Mutating a minibinder against a bacterial DUF4143 domain-containing protein

The starting design is a helical minibinder of 78 residues, and it has no reliably predicted position on its target, a bacterial DUF4143 domain-containing protein. Every structure and binding outcome described here is computed, and none has been measured.

Target sequence, possibly one domain of the protein: MAALGLGPDDLLADLNTFGLLFETMCVRDLRVYADSLQGNVYHYRDKNGLECDAVVHLRNGSYGLVEIKLGGDRLIEEGAQTLLRLARKIDVTKMKVPSFLMVLTGTSKYAFRREDGVLVVPVGCLKD

Starting binder sequence: SKIFIKLWKKLKSNLSKEERRDLIKALRKIKKNAKSKEERERLLKALAYIVSLFFIGNPDFSEEILFFVFAVIVDRVN

Backbone model:
């Protein structure tokens, strides 16, 4: 159906409103996922204004960094670059290297790994 | 219709208070900002698609059903 044929650019036109709702619901699903692994999810913001939408912290002390982007190649690229910048700024004398970097999205049909190592994961894949 | 209002109440009971607030805010913005009937319909369908991603396998909350629920509700949000 034409109305169901939304592309990434169509979703981007209305990001402010839909992005907030999408992020709220994604964090709920991430918390369910993390809880099944006996972990936690929290929002990261430091005093320098460095921010990550969600940190998935696992019981064994490993953790992953998650940026939530509704979709489209530009937003996925932006999320990936944010994660790479955040990972480079981690003080490895005080913290482990993140076990994964992930862009969680609503428009991709399958999970894949980018050339830079960032995972792109559709929110539907968290239901496993 | 009355069926879609009933489904709206059911949807709300499956959402957190924060999620309900964000959804109502999205509907208000569509009501206020859509420049045409066609744009309103497209935005409502996009919203229905997004919400449906979190209810996969629930026939009450398919994208098509949610579109009609939101089409009924959008005129009723303040």
């Amino acid at each position: 159906m034409a109305a169901l044929g939304l592309g990434p650019d169509d979703l981007l036109a209305d990001l402010n409103t839909f992005g907030l709702l999408f992020e709220t619901m994604c964090v709920r699903d991430l918390r369910v996922y993390a809880d099944s692994l006996q972990g936690n999810v929290y929002h990261y913001r430091d005093k320098n204004g460095l921010e990550c939408d969600a940190v998935v912290h696992l019981r064994n002390g490993s953790y992953g960094l998650v940026e939530i982007k509704l979709g489209g190649d530009r937003l996925i690229e932006e999320g990936a670059q944010t994660l790479l910048r955040l990972a480079r700024k981690i003080d490895v004398t005080k913290m482990k290297v993140p076990s994964f970097l992930m862009v969680l999205t609503g428009t991709s049909k399958y999970a894949f790994r980018r050339e830079d190592g960032v995972l792109v994961v559709p929110v539907g894949c968290l239901k496993d | 219709s009355k069926i879609f209002i009933k489904l709206w109440k059911k949807l709300k009971s499956n959402l957190s208070k924060e999620e309900r607030r964000d959804l109502i805010k999205a509907l208000r913005k569509i009501k206020k900002n859509a420049k045409s009937k066609e744009e309103r319909e497209r935005l409502l369908k996009a919203l229905a698609y997004i919400v449906s991603l979190f209810f996969i396998g629930n026939p009450d909350f398919s994208e098509e059903i949610l579109f009609f629920v939101f089409a009924v509700i959008v005129d009723r949000v303040n």

Each variant is made from the best design so far, called the baseline, and compared with it. Target residues are always identified as such, and all other residues belong to the binder.

The first variant has glutamine in place of Ile56, in a loop, and its predicted affinity stays about the same. A branched hydrophobic side chain becomes a polar amide, but neither version settles on the target reliably enough for contacts to be assigned. The starting design remains the baseline.

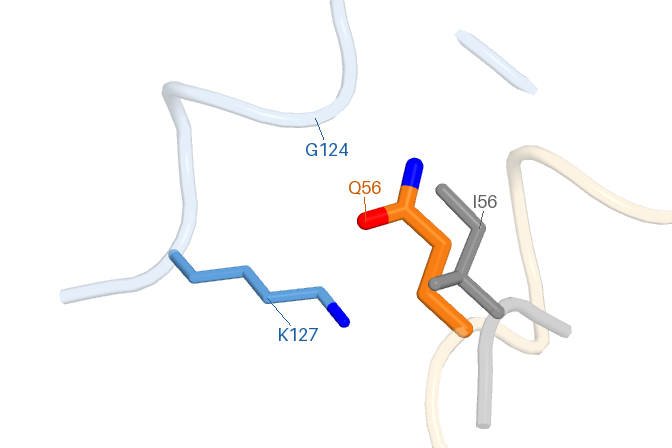
Glutamine in place of Ile56, with the old side chain in gray, the new one in orange, and the target's Gly124 and Lys127 in blue. In every panel, a dashed line is a polar contact in that particular model; the description keeps to bonds found in a majority of the models.

The next variant has serine in place of Ala26 in helix 2, with methionine in place of Lys45 and tyrosine in place of Leu47 in helix 3. Modeling suggests that together they loosen binding. They add two hydroxyl groups and remove a positive charge, but the binder's placement is still uncertain, so no contact explains the loss. All three are dropped.

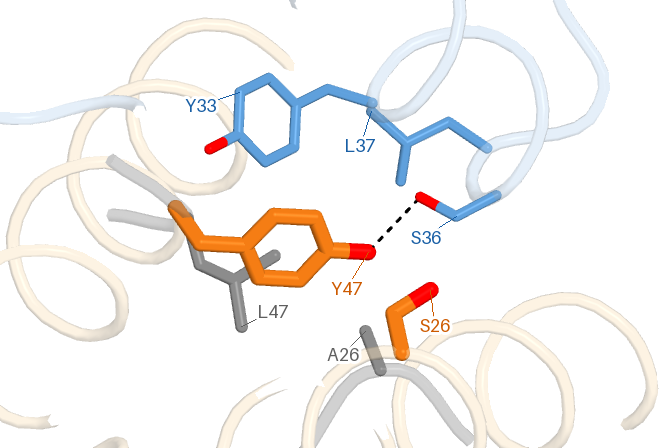
Tyrosine in place of Leu47 and serine in place of Ala26, with the old binder laid onto the new pose and the target's Tyr33, Ser36 and Leu37 drawn.

Against the baseline, serine in place of Leu53 in helix 3 lowers predicted affinity. Serine offers less hydrophobic surface than leucine and favors a helix less. Either property could matter, though neither design has a dependable pose against which to check. Leucine stays.

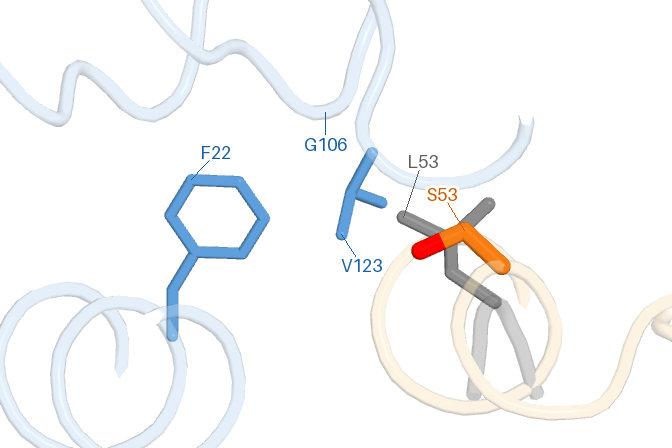
Serine in place of Leu53, with the target's Phe22, Gly106 and Val123.

For this binder, glutamine in place of Glu64 in helix 4 is predicted to be roughly binding-neutral. The mutation removes a negative charge while preserving size, and the binder still finds no definite site. The baseline is unchanged.

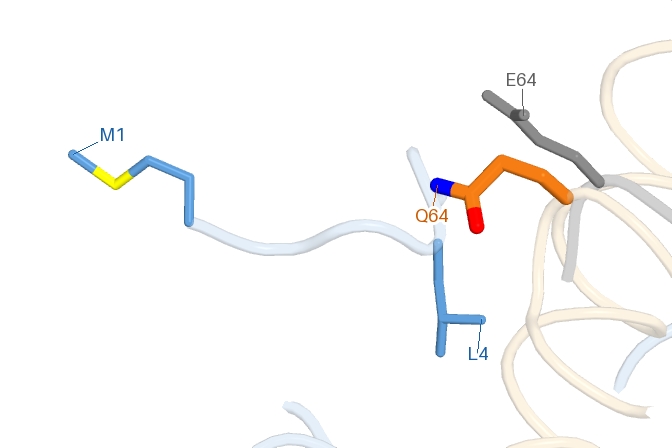
Glutamine in place of Glu64, with the target's Met1 and Leu4.

With tyrosine in place of Arg42 and serine in place of Leu53, both in helix 3, predicted affinity goes down. The docking remains unresolved. Since Ser53 is unfavorable alone, it may account for this loss too, and the tyrosine's own effect is unknown. Neither is kept.

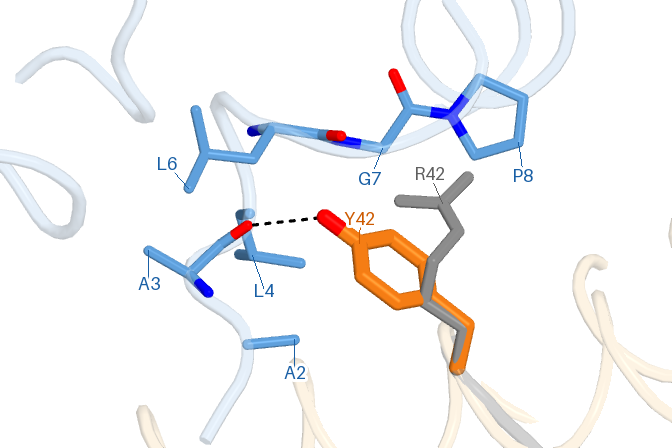
Tyrosine in place of Arg42, with the old binder laid onto the new pose and target residues including Leu4, Leu6 and Pro8.

Next come glutamate in place of Lys29 in helix 2 and glutamine in place of Ala46 in helix 3. The modeled complex suggests that the pair tightens binding. The binder now has a defined position, with Glu29 against the target's Thr17 and Gln46 against the target's Phe18. Glutamate may suit the threonine's polar surroundings, and glutamine can reach farther across an aromatic ring than alanine, but their contributions cannot be separated. This variant becomes the baseline.

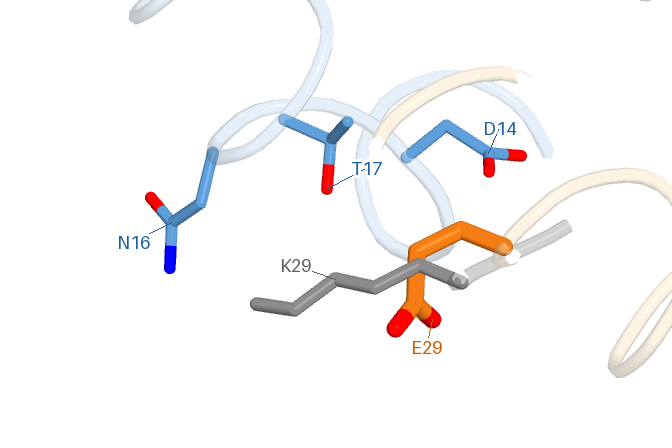
Glutamate in place of Lys29, with the target's Asp14, Asn16 and Thr17.

On this baseline, combining valine in place of Ala26, glutamine in place of Glu39 and tryptophan in place of Phe54 sharply lowers predicted affinity. Beforehand, Ala26 sits against the target's Phe18, while Glu39 in helix 3 only grazes the target's Asp10. Phe54, farther along that helix, nestles among the target's Phe22, Met25, Cys26, Asp29 and Val123, and its backbone hydrogen-bonds to the target's Lys127. The variant loses its defined position. Extra bulk at 26 or 54 may overfill a close fit, though no single mutation can be blamed. The set is discarded.

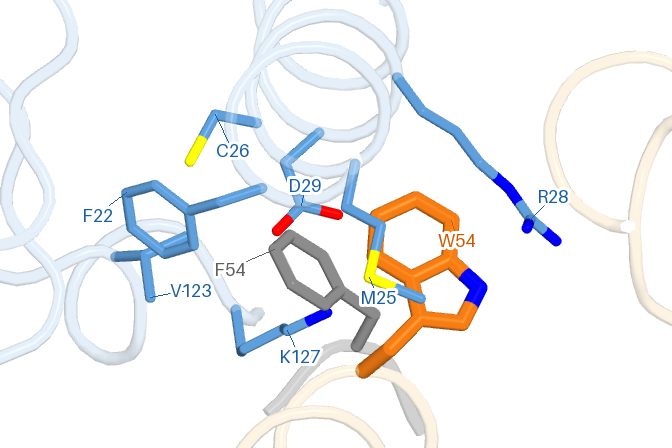
Tryptophan in place of Phe54, with target residues including Phe22, Met25, Cys26, Asp29 and Val123.

Leucine in place of Asp22, in helix 2, is predicted to help binding. Aspartate touches the target's Leu21 and hydrogen-bonds to its Thr24, whereas leucine lies against the target's Thr17, Leu20 and Leu21. Covering two leucines with a nonpolar side chain probably costs less than stripping water from a carboxylate, even with a hydrogen bond given up. Elsewhere, Glu29 gains a hydrogen bond to the target's Thr17, while Glu18 and Leu43 ease away from the target's Thr24 and Phe18, respectively. Leu22 joins the baseline.

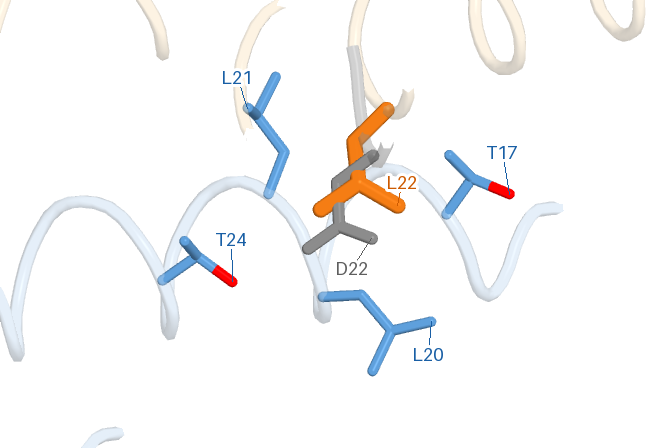
Leucine in place of Asp22, with the target's Thr17, Leu20, Leu21 and Thr24.

With phenylalanine in place of Leu47 in helix 3, predicted affinity stays about level. Leucine already meets the target's Phe18, and the ring extends this contact to the target's Leu21. Gln46 also reaches the target's Leu12, and the Phe54 backbone gains a hydrogen bond to the target's Lys127. Additional contacts need not improve a design, and leucine may already cover this spot adequately. Leu47 is retained.

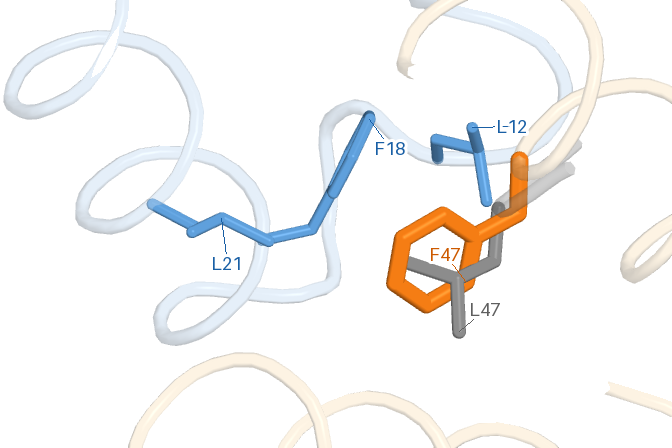
Phenylalanine in place of Leu47, with the target's Leu12, Phe18 and Leu21.

Another variant puts lysine in place of both Glu29 in helix 2 and Leu43 in helix 3, and the modeled complex points to looser binding. Position 29 loses its hydrogen bond to the target's Thr17 and now only brushes that residue and the target's Asp14. Position 43 trades faint contact with the target's Leu15 and Phe18 for a salt bridge to its Asp14. The bridge apparently fails to repay what is lost. This fits a preference for glutamate at 29, although that position again changes alongside another. The baseline stands.

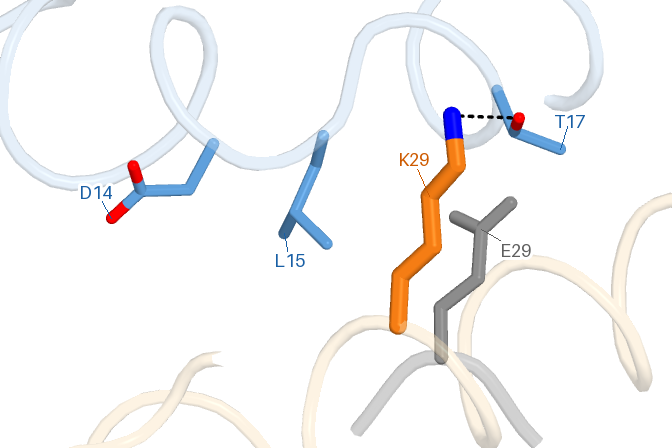
Lysine in place of Glu29, with the target's Asp14, Leu15 and Thr17.

Relative to the baseline, tryptophan in place of Leu23 in helix 2 greatly lowers predicted affinity. Leucine rests against the target's Leu21, which the much larger indole ring hardly reaches. A plausible reading is that tryptophan cannot fit the same space and disturbs how the helix sits. Leu23 is kept.

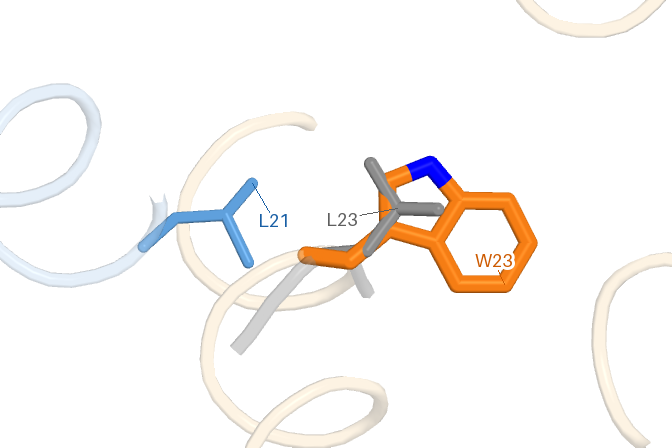
Tryptophan in place of Leu23, with the target's Leu21.

Together, histidine in place of Glu19, tryptophan in place of Leu22 and isoleucine in place of Val51 are predicted to hinder binding severely. In the baseline, Glu19 in helix 2 lies against the target's Thr24 and Met25 and forms a salt bridge with its Arg28. Leu22 covers the target's Thr17, Leu20 and Leu21, while Val51 in helix 3 only skims that last residue. The variant can no longer be placed reliably. Losing the charge pair and crowding position 22 are both reasonable suspects, and none of the mutations is carried forward.

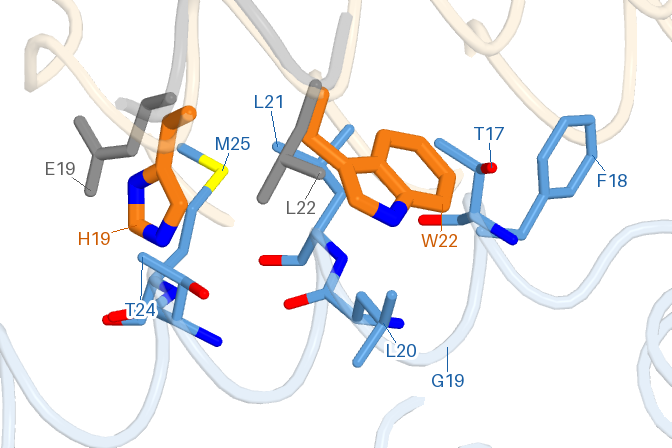
Tryptophan in place of Leu22 and histidine in place of Glu19, with the variant laid onto the earlier design's pose and target residues including Leu20, Leu21, Thr24 and Met25.

For the variant with arginine in place of Leu22 and phenylalanine in place of Ile50, predicted affinity falls. Arginine still touches the target's Leu20 and Leu21, loses its Thr17, and hydrogen-bonds to the target's Thr24 and Leu20 backbone. In helix 3, Phe50 keeps isoleucine's contacts with the target's Phe18, Phe22 and Leu70 and adds its Gly106 and Thr107. These contacts alone do not explain the decline. As with aspartate, a charge at 22 may be costly beside leucines, or the ring at 50 may be too large. Both are dropped.

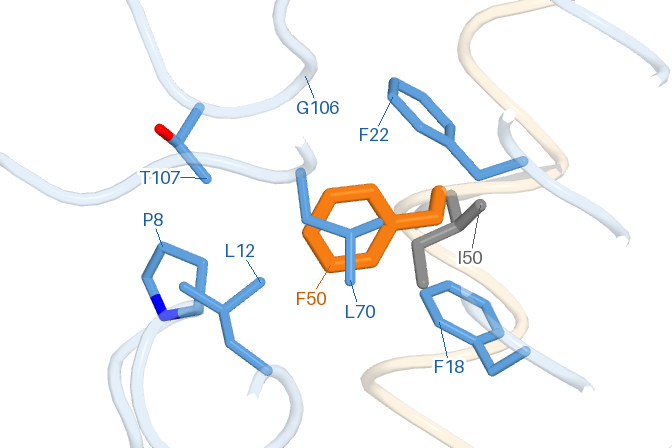
Phenylalanine in place of Ile50, with target residues including Phe18, Phe22, Leu70, Gly106 and Thr107.

With tyrosine in place of Ile56, the modeled complex suggests essentially unchanged binding. From its loop, isoleucine scarcely meets the target's Gly124. Tyrosine leans on the target's Gly124 and Lys127 and hydrogen-bonds to its Asp29, while Gln46 picks up the target's Leu12. The new hydrogen bond may simply replace ones made with water, leaving little net benefit. The baseline keeps isoleucine.

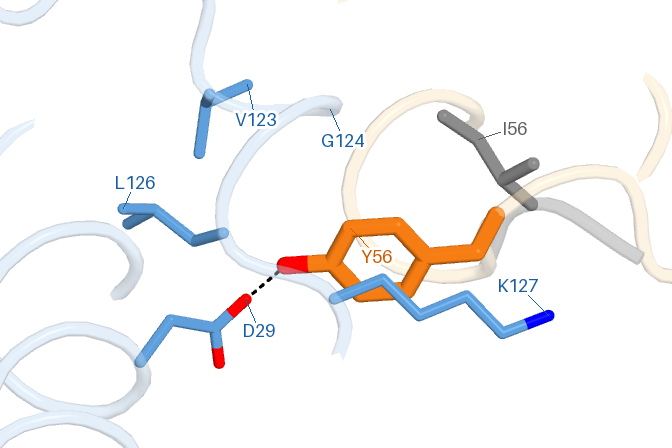
Tyrosine in place of Ile56, with target residues including Asp29, Gly124 and Lys127.

Compared with the baseline, phenylalanine in place of Glu19 lowers predicted affinity by a wide margin. Glutamate's contacts with the target's Thr24 and Met25 and its salt bridge to the target's Arg28 give way to a complex with no settled arrangement. Histidine and phenylalanine both substitute a ring for the negative charge, and both appear in variants that lose their placement, which suggests that the salt bridge helps anchor helix 2. Glu19 stays.

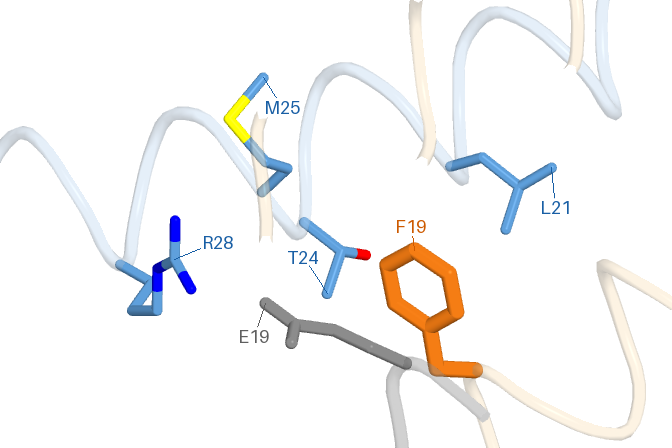
Phenylalanine in place of Glu19, with the target's Leu21, Thr24, Met25 and Arg28.

For this binder, tyrosine in place of Ile3 in helix 1 is predicted to help binding. Neither side chain makes lasting contact with the target. Elsewhere, Leu43 returns to the target's Phe18, and the Asn14 backbone loses a hydrogen bond to the target's Arg28. The benefit may be indirect, perhaps through how the binder's helices fit together, but the contacts do not establish a cause. Tyr3 enters the baseline.

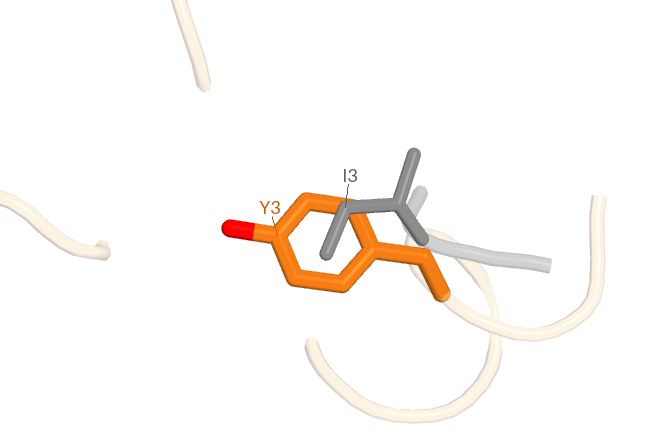
Tyrosine in place of Ile3, with no target residue close enough to draw.

The next variant has tyrosine in place of Phe4 and asparagine in place of Lys9 in helix 1, plus glutamate in place of Ser16 in the following loop. Predicted affinity goes up. Positions 4 and 9 have no persistent target contact before or after. Glu16, unlike serine, reaches the target's Arg28, and Glu18 regains the target's Thr24. Another acidic side chain near arginine is plausibly favorable, although it forms no salt bridge here and its effect is not isolated. All three mutations are carried forward.

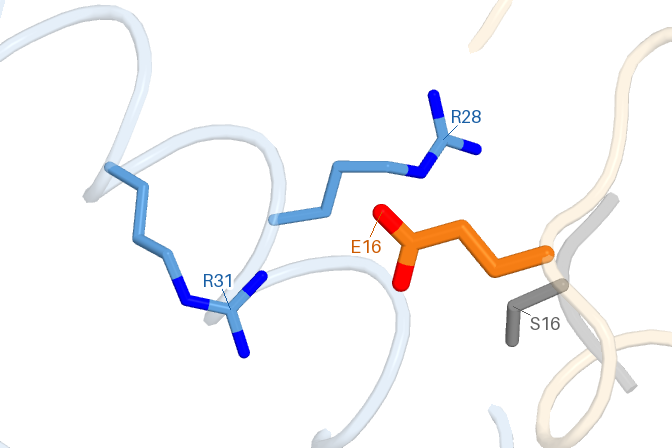
Glutamate in place of Ser16, with the target's Arg28 and Arg31.

With isoleucine in place of Leu22 and tryptophan in place of Arg42, modeling suggests no appreciable change in binding. Isoleucine preserves the contacts with the target's Leu20 and Leu21 and adds its Thr24, which Glu18 releases. Trp42 meets the target's Leu6 and Asp10, where arginine has no regular partner. Position 22 appears to tolerate a similar aliphatic side chain, though the two mutations could be offsetting each other. Neither is adopted.

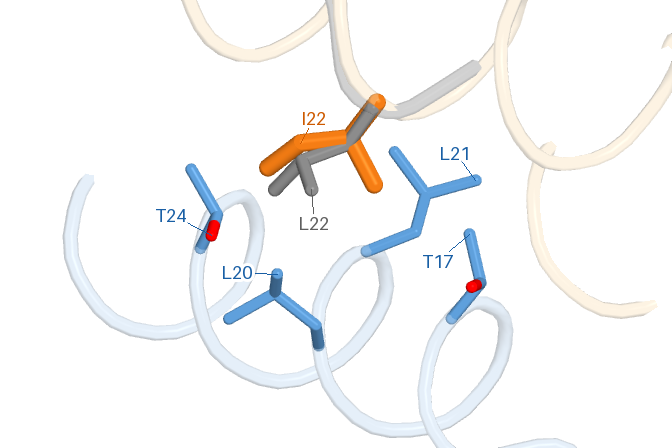
Isoleucine in place of Leu22, with the target's Thr17, Leu20, Leu21 and Thr24.

The best design overall therefore carries Tyr3, Tyr4, Asn9, Glu16, Leu22, Glu29 and Gln46. It is predicted to bind far better than the starting design, and its interface is modeled with confidence.

Final binder sequence: SKYYIKLWNKLKSNLEKEERRLLIKALREIKKNAKSKEERERLLKQLAYIVSLFFIGNPDFSEEILFFVFAVIVDRVN

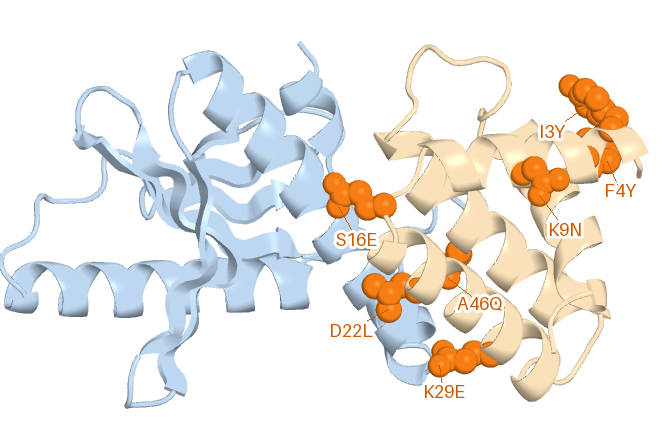
The whole final complex, with the target in pale blue, the binder in pale orange, and side chains that differ from the start as orange spheres.

For this target, the predictions favor two helices that cover a hydrophobic surface with closely fitted side chains. The target's Phe18 is surrounded by the binder's Ala26, Ile30, Leu43, Gln46, Leu47 and Ile50. The target's Leu20 and Leu21 suit a medium aliphatic residue at 22, supported by leucine at 23. Along helix 3, Ile50 and Phe54 share the target's Phe22, Leu53 and Phe54 share its Val123, and Tyr49 hydrogen-bonds to the backbone of its Gly106.

Around this surface, the predictions favor acidic residues. The clearest case is Glu19, paired with the target's Arg28. Glu16 beside the same arginine and Glu29 at the target's Thr17 are supported only by combined mutations. Tyrosine at 3 is also favored, despite lying outside the interface.

The predictions argue against a ring at 19, tryptophan at 23 and serine at 53, and less directly against charge or great bulk at 22 and larger side chains at 26, 50 and 54. Aromatic residues at 42, 47 and 56 add contacts without a predicted gain in the variants tried, so matching size and charge appears to matter more here than touching more of the target.